# Shaping a nanobody against a cytochrome c domain

A leucine in a surface loop is the landmark of this site on a cytochrome c domain-containing protein from Hyphomicrobiales. The starting nanobody surrounds it with side chains from its framework and two of its complementarity-determining regions (CDRs). All structures and binding effects described here are computed rather than measured.

Target sequence: MRIKAVFASLALGSALVAGSAAMAAEGPYTQAQLDKGKSEYNGACRQCHAKEGAGALGPALKGDAFLKVFGGKPVAELRDYIHTNMPQNAPGSLTEDQLNVLTAYILSLNGFTPGQTEMSADSAKGAQLTP

Starting binder: EVQLVESGGGLVQPGGSLTLSCAASGSISNFYSIAWYRQAPGKKRELVAGITHGGKIVYMDSVKGRFTISRDNAKNSVYLQMNSLRAEDTAVYYCTATVPNPRTGLPKAYWGQGTLVTVSS

Backbone model:
């Protein structure tokens, strides 16, 4: 009589998926707004603020210098600033939709992720720019 | 409270040269950037050239190789050397500065009055 060694091959499920909880801030914007915002930014804003908001003639739209100005404040302060002051050659010319999607894109450069709330004048007032 | 005064505009023939100057009312050493825009009749105001606080320079494609921007922090001045001028360079040229609010860091743009450049035979 041969003694069968009983090693049940446990199929290791993807147990490595239990990653550390990342503290990503959900932004008040949708994926659709983010996608359109990236397109609008590259068409109209990139010449002054550079690729991915790195900054050139205009200041950086991400990182410590940006967050020193806008961090810890309502998202509406950023959205209103863009409305009043941008683009520099035609201030106040952006539509509500452009303001919404551009604000969403800039938030995404600062560690926010899309969610189910659409960016709007109202949702910007109810959200803090705290990544 | 930042004042910018342009000078050096005038009438030139095609192929000619002009130097525009922009004098600021105070130190420019902490400005984010200083730039030249131009506006031709019936057209939108467009960026021509700019220089950042760190000395990075940007030109629009149509002026590259013909225009040179420079900065003199000791004189609080920015210059635009314009060579090989063409009829399409005819415009009012504006100096603008992007300046941080000293309390908040919030950027604000300041504009000069403009100087007319006319390129005509």
């Amino acid at each position: 009589m041969r003694i069968k060694a009983v090693f049940a091959s446990l199929a290791l499920g993807s147990a490595l998926v239990a990653g550390s909880a990342a503290m990503a801030a959900e932004g008040p914007y949708t994926q659709a707004q983010l996608d359109k915002g990236k397109s609008e930014y590259n068409g109209a804003c990139r010449q002054c603020h550079a690729k991915e908001g790195a900054g050139a003639l205009g200041p950086a739209l991400k990182g410590d210098a940006f967050l020193k100005v806008f961090g810890g404040k309502p998202v509406a302060e950023l959205r209103d600033y863009i409305h009043t002051n941008m683009p520099q050659n035609a201030p106040g010319s952006l539509t509500e939709d452009q303001l919404n999607v551009l604000t969403a894109y800039i938030l995404s450069l600062n560690g926010f992720t899309p969610g189910q709330t659409e960016m709007s004048a109202d949702s910007a007032k109810g959200a803090q720019l705290t990544p | 409270e930042v004042q910018l005064v342009e000078s050096g505009g005038g009438l030139v023939q095609p192929g000619g040269s002009l130097t525009l100057s922009c004098a600021a009312s105070g130190s420019i050493s902490n400005f984010y950037s200083i730039a030249w825009y131009r506006q031709a009749p019936g057209k939108k105001r467009e960026l021509v050239a700019g220089i950042t606080h760190g000395g990075k320079i940007v030109y629009m494609d149509s002026v590259k190789g013909r225009f040179t921007i420079s900065r003199d922090n000791a004189k609080n001045s920015v210059y635009l050397q314009m060579n090989s001028l063409r009829a399409e360079d005819t415009a009012v040229y504006y100096c603008t500065a992007t300046v941080p609010n000293p309390r908040t860091g919030l950027p604000k743009a300041y504009w000069g009055q403009g100087t007319l450049v006319t390129v005509s035979s």

Numbering is sequential along each chain, without an antibody scheme. The landmark, target Leu57, meets binder Ser33, Leu47, Thr52 and Val58. Target Gln88 forms hydrogen bonds with binder Tyr37, Thr96 and Thr98. Binder Leu106 rests on a helical patch formed by target Val69, Phe70 and Tyr81. Each mutant is built from, and compared with, the best design so far, called the baseline.

## The leucine loop and its surroundings

If V58I/T104A is tested, it is expected to come out level with the baseline. Binder Ile58 lies against target Leu57 as valine does, and binder position 104 only grazes target Val69 with either side chain. Although binder Pro107 loses its packing against target Tyr81, the mutated positions keep their roles. Neither mutation is retained.

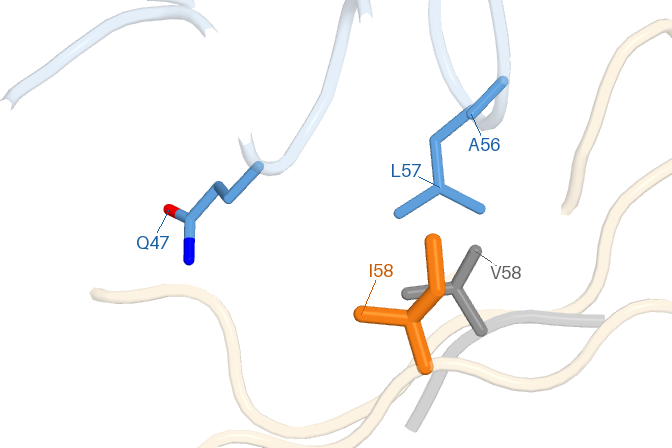
V58I is shown with the old side chain in gray, the new one in orange, and target Gln47, Ala56 and Leu57 in blue. Here and below, any dashes link polar atoms that lie close in one sampled model; the text follows the consensus of the predictions, so the two can differ.

With S33P/P107L, the predicted association seems to deteriorate. Proline has no hydroxyl, so binder position 33 loses its hydrogen bond to the backbone of target Leu57. Binder Leu107 keeps a backbone hydrogen bond to target Tyr81 but does not pack against it, and binder Thr96 releases target Gln88. These losses may outweigh the new packing that appears elsewhere.

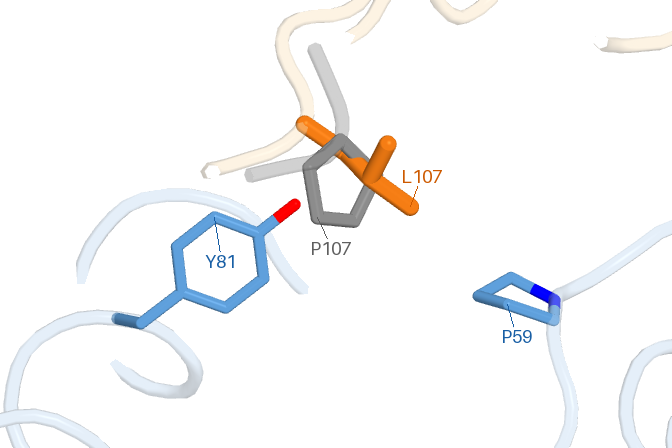
P107L is shown beside target Pro59 and Tyr81.

Under S33T, modelled binding is worse. Threonine preserves both the hydrogen bond and the packing with target Leu57, yet binder Thr96 loses its bond to target Gln88 and binder Pro107 leaves target Pro59. The added methyl group may shift how the nanobody sits, so that a conservative mutation is felt at a distance.

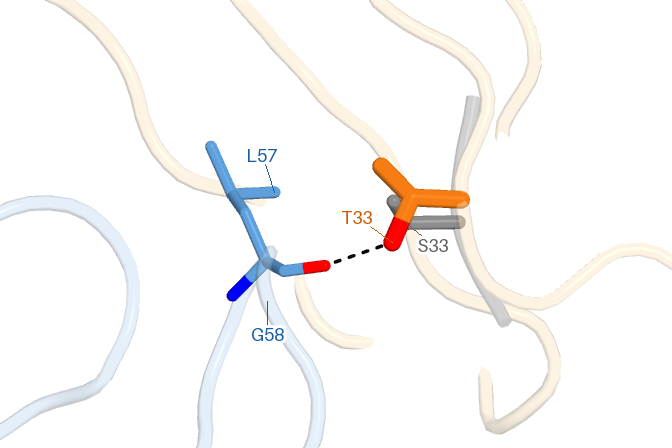
S33T is shown beside target Leu57 and Gly58.

T104V/A109Q gives what is predicted to be a poorer binder. Its Gln109 adds a hydrogen bond to target Gln88, but binder Thr96 and Trp111 both lose hold of that residue. Binder Val104 finds no stable partner, and binder Pro107 again leaves target Pro59. The new bond appears to come at the expense of existing contacts.

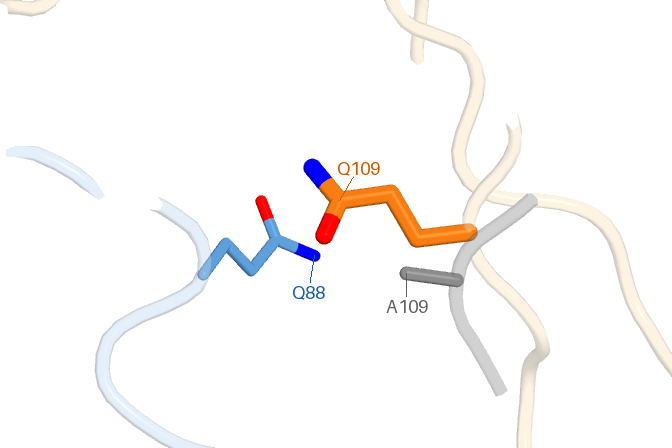
A109Q is shown with target Gln88.

The modelled complex bearing I51L is likely no different in strength from the baseline. Both isomers only brush target Leu57, which probably explains why moving the branch of this CDR2 side chain matters little.

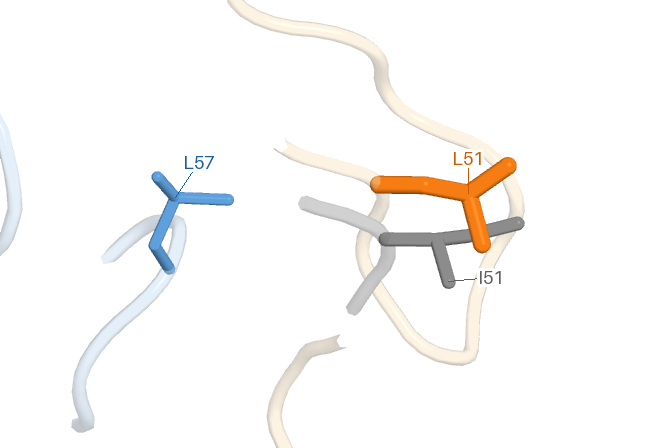
I51L is shown near target Leu57.

If I51F/T52Y/V58W is tested, it is expected to fall far behind the baseline. The mutant cannot be placed reliably on the target, so its contacts cannot be read. Three aromatic replacements may overcrowd the space around target Leu57, though none can be blamed individually. The starting design remains the baseline.

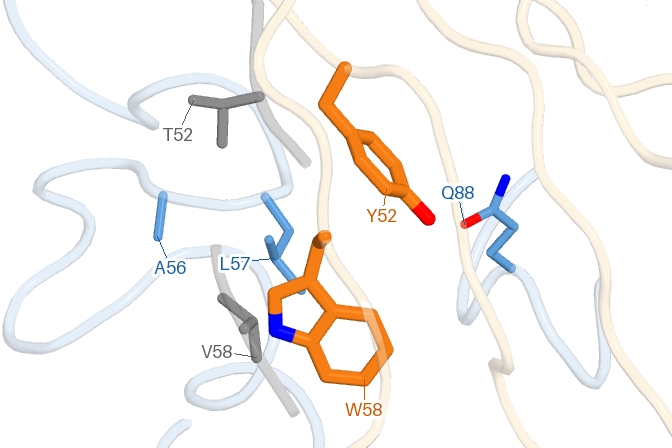
T52Y and V58W are shown with target Ala56, Leu57 and Gln88.

## The glutamine loop and the proline surface

With T98N, the computed association seems to improve. Binder Asn98, in CDR3, hydrogen bonds to target Gln88 as threonine does, and amides make natural partners because each can both donate and accept. The new contacts arise in CDR1, where binder Tyr32 settles against target Leu57 and Gly58 and bonds to the latter's backbone. The benefit may therefore be indirect, and it comes despite lost packing between binder Pro107 and target Tyr81. T98N enters the baseline.

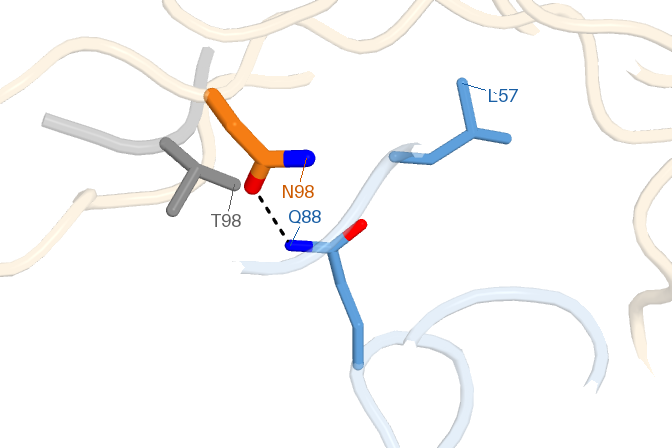
T98N is shown with target Leu57 and Gln88.

Under G54T/P107F, predicted binding is better. Binder Phe107 covers target Pro59, as its predecessor does, and makes a backbone hydrogen bond to target Tyr81. Binder Tyr37 also regains its bond to target Gln88, while binder position 54 has no lasting contact before or after. Aromatic rings stack well on proline, making Phe107 the likelier contributor, but this mutant does not separate the two mutations. Both are carried forward.

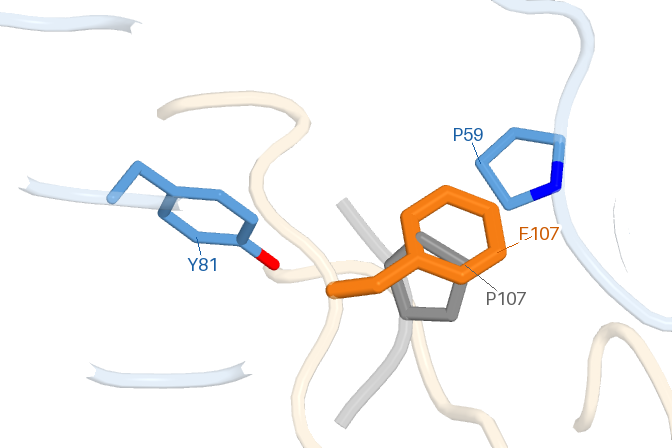
P107F is shown beside target Pro59 and Tyr81.

Y32L/I51F is predicted to make a poorer binder than the baseline. Binder Tyr32 now spans target Leu57, Gly58 and Pro59 and bonds to the backbone of target Ala56. Leucine keeps only the glycine and proline contacts, while binder Phe51 stays at the margin. Contacts shift elsewhere too, including loss of the bond from binder Tyr37 to target Gln88. Removing the ring and hydroxyl at position 32 is a plausible cause, though Phe51 may contribute.

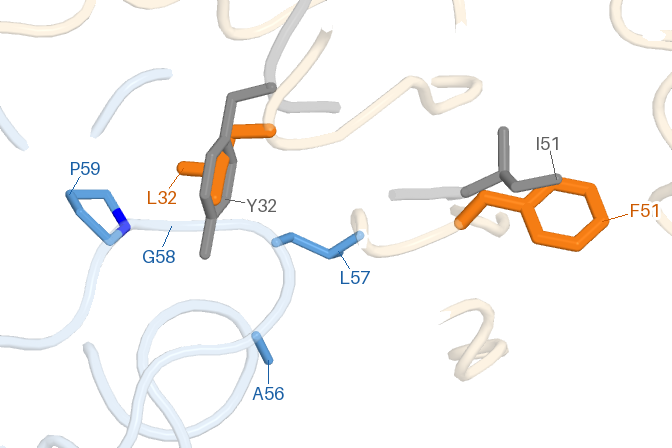
Y32L/I51F is shown along target Ala56, Leu57, Gly58 and Pro59.

## The helical patch and the neighbouring loop

The complex bearing G55D/L106K is computed to be about as tight as the baseline. Binder Lys106 retains leucine's packing on target Val69, Phe70 and Tyr81 and adds a salt bridge to target Glu77, as suits a hydrocarbon stem with a charged tip. Binder position 55 makes no stable contact either way. The bridge may scarcely repay the cost of shedding water, or Asp55 may cancel a gain. The pair is set aside.

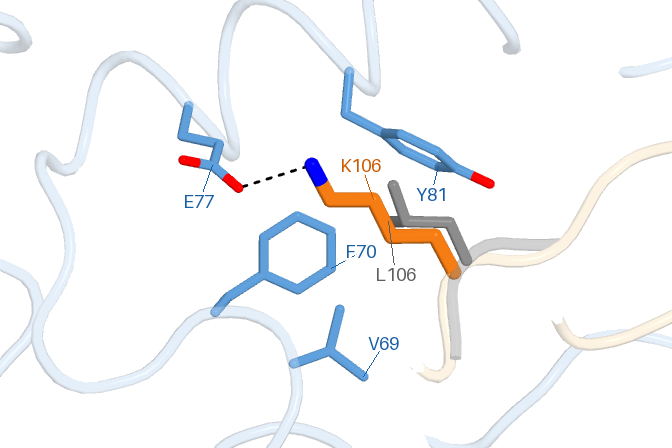
L106K is shown among target Val69, Phe70, Glu77 and Tyr81.

If F107E is tested, it is expected to come out behind the baseline. Glutamate still touches target Pro59 and keeps the backbone bond to target Tyr81, so the contacts alone do not explain the decline. A carboxylate is probably a poorer cover for nonpolar proline than a phenyl ring is.

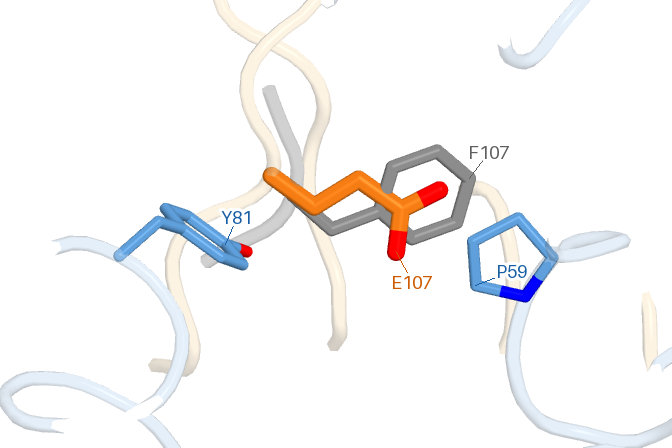
F107E is shown beside target Pro59 and Tyr81.

With Y32N/N98S/F107Q, the modelled association deteriorates sharply. Binder Asn32 bonds to the backbone of target Leu57 but offers none of tyrosine's packing. Binder Ser98 and Tyr37 fail to bond to target Gln88, although binder Thr96 resumes doing so. Binder Gln107 keeps its position's contacts with a more polar side chain. Weakening several parts of the interface together may account for the large decline.

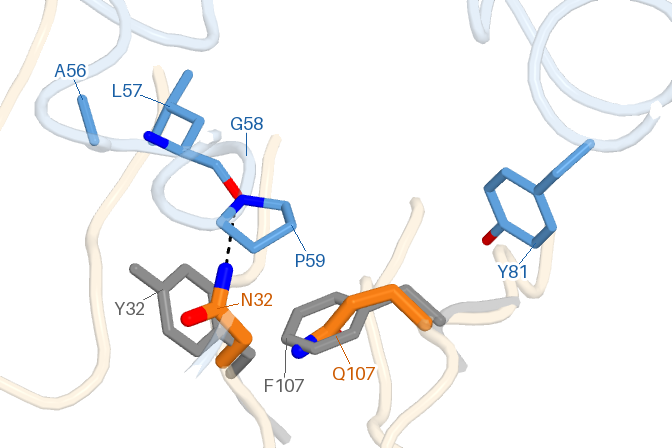
Y32N and F107Q are shown with target Ala56 through Pro59 and Tyr81.

Under Y32D/S33D/T96Q, predicted binding is far worse, and no trustworthy arrangement of the complex emerges. In the baseline, binder Tyr32 and Ser33 grip the target's leucine loop, while binder Thr96 only skims target Gln88. Adjacent carboxylates would plausibly suit the nonpolar loop badly, but their effect cannot be separated from that of T96Q.

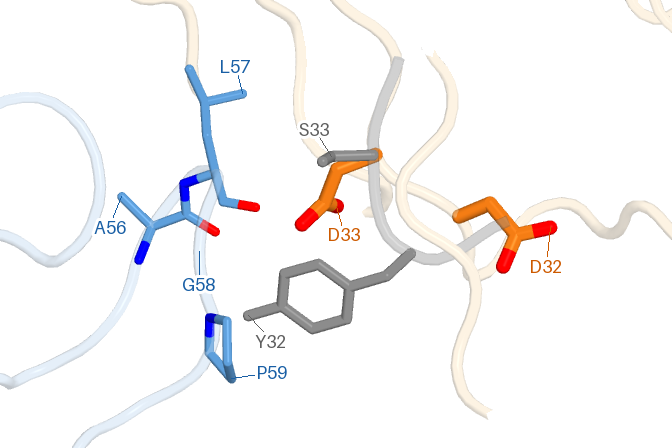
Y32D and S33D are shown with target Ala56, Leu57, Gly58 and Pro59.

## The CDR2 and CDR3 flanks

T52A/A109K yields a binder predicted to be on par with the baseline. Its Ala52 gives up close packing on target Leu57, while its Lys56 comes to rest on target Ala56. Binder Lys109 gains a hydrogen bond to target Gln88, which loses its bond to binder Tyr37 and its packing with binder Trp111. Binder Tyr32 also loses its hydrogen bond. Gains and losses appear to balance, and the baseline stands.

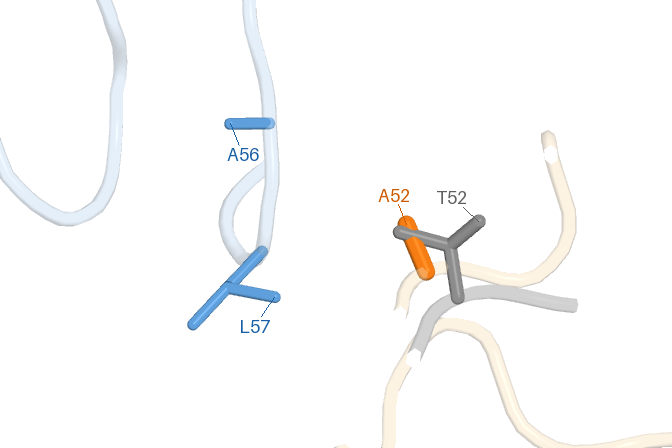
T52A is shown beside target Ala56 and Leu57.

The complex bearing F31I/V58I/L106K is predicted to be tighter than the baseline. Binder Lys106 again combines packing on the helical patch with a salt bridge to target Glu77. Binder Ile58 stays against target Leu57, and binder Met60 gains contact with target Gln47. Binder position 31 has no steady partner before or after, but could influence the shape of CDR1. Since V58I and L106K have each appeared in a neutral pair, the gain cannot be assigned to one mutation. All three join the baseline.

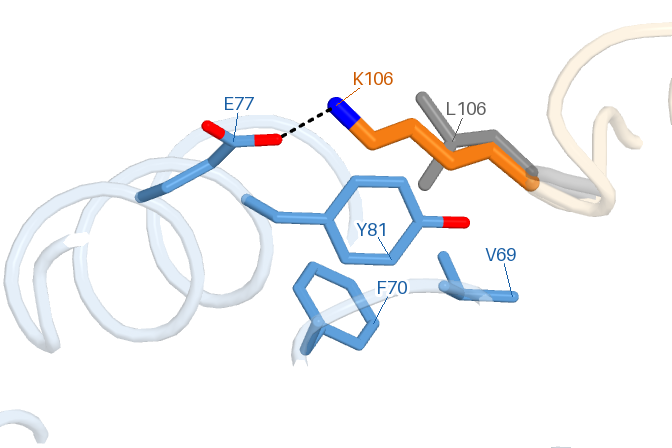
L106K is shown with target Val69, Phe70, Glu77 and Tyr81.

If N98G/G105L is tested, it is expected to trail the baseline. Binder Leu105 packs against target Val69, which glycine hardly reaches. However, binder Gly98 has no side chain to bond to target Gln88, and binder Tyr37 stops packing there. The added nonpolar contact apparently fails to compensate, and replacing a loop glycine may carry its own cost.

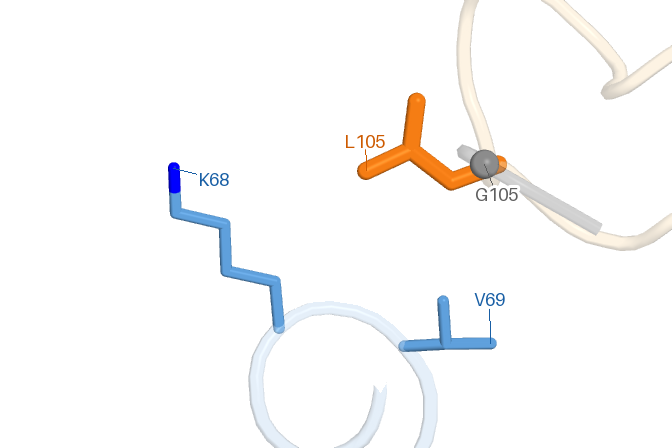
G105L is shown near target Lys68 and Val69.

With N98D/K106L, the computed association seems to weaken. Binder Leu106 still covers the helical patch but cannot form the salt bridge to target Glu77. Binder Asp98 keeps the hydrogen bond to target Gln88 while bringing a charge to a neutral partner. Either change, or both, could be responsible, and neither is kept.

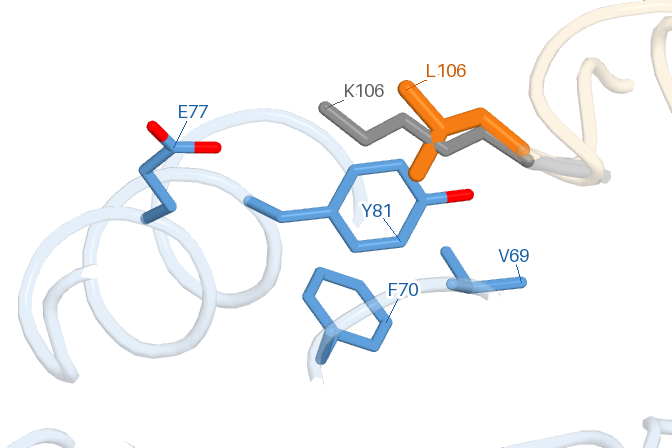
K106L is shown among target Val69, Phe70, Glu77 and Tyr81.

Under I58V, predicted binding is essentially unaffected. Both side chains rest on target Leu57. This single reversion suggests that the gain from F31I/V58I/L106K owes little to isoleucine's extra carbon and more to one or both of the other mutations. The baseline keeps Ile58.

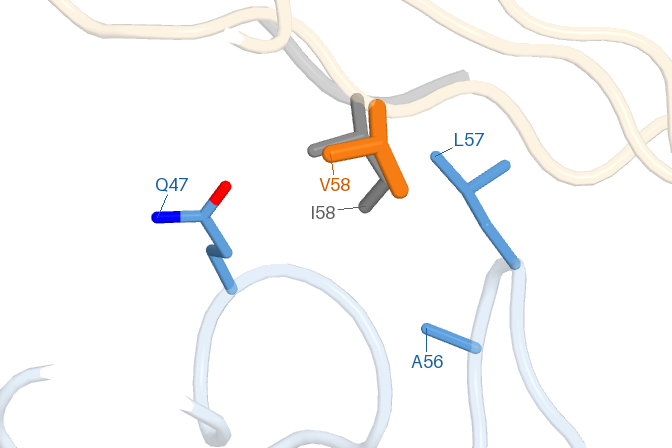
I58V is shown with target Gln47, Ala56 and Leu57.

## The whole interface

The best design carries F31I/G54T/V58I/T98N/L106K/P107F. It is predicted to bind far better than the starting nanobody, and its interface is modelled with confidence.

Final binder: EVQLVESGGGLVQPGGSLTLSCAASGSISNIYSIAWYRQAPGKKRELVAGITHTGKIIYMDSVKGRFTISRDNAKNSVYLQMNSLRAEDTAVYYCTANVPNPRTGKFKAYWGQGTLVTVSS

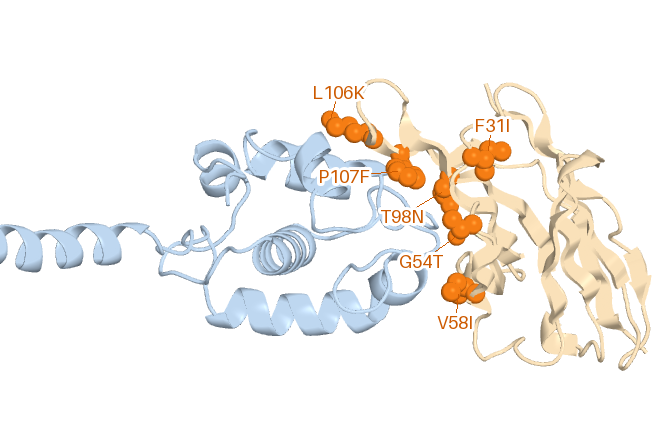
The final complex is shown with the target in pale blue, the binder in pale orange, and side chains that differ from the start as orange spheres.

Along target Leu57, Gly58 and Pro59, the predictions favor a broad tyrosine at binder position 32 and a small, hydrogen-bonding serine at 33. Binder Leu47 and modest side chains at 52 and 58 complete the enclosure, with valine and isoleucine serving equally at 58. At target Gln88 and Asn89, they favor a neutral amide at binder position 98, supported by binder Tyr37, Ala109, Trp111 and the backbone of binder Arg45.

Further along CDR3, the predictions favor an aromatic ring at 107 over target Pro59 and, less certainly, a lysine at 106 that crosses the helical patch to target Glu77. They discourage acidic residues facing the leucine loop, several bulky aromatics together in CDR2, even slight enlargement of binder Ser33, and combinations that give up the hydrogen bond from binder position 98 to target Gln88.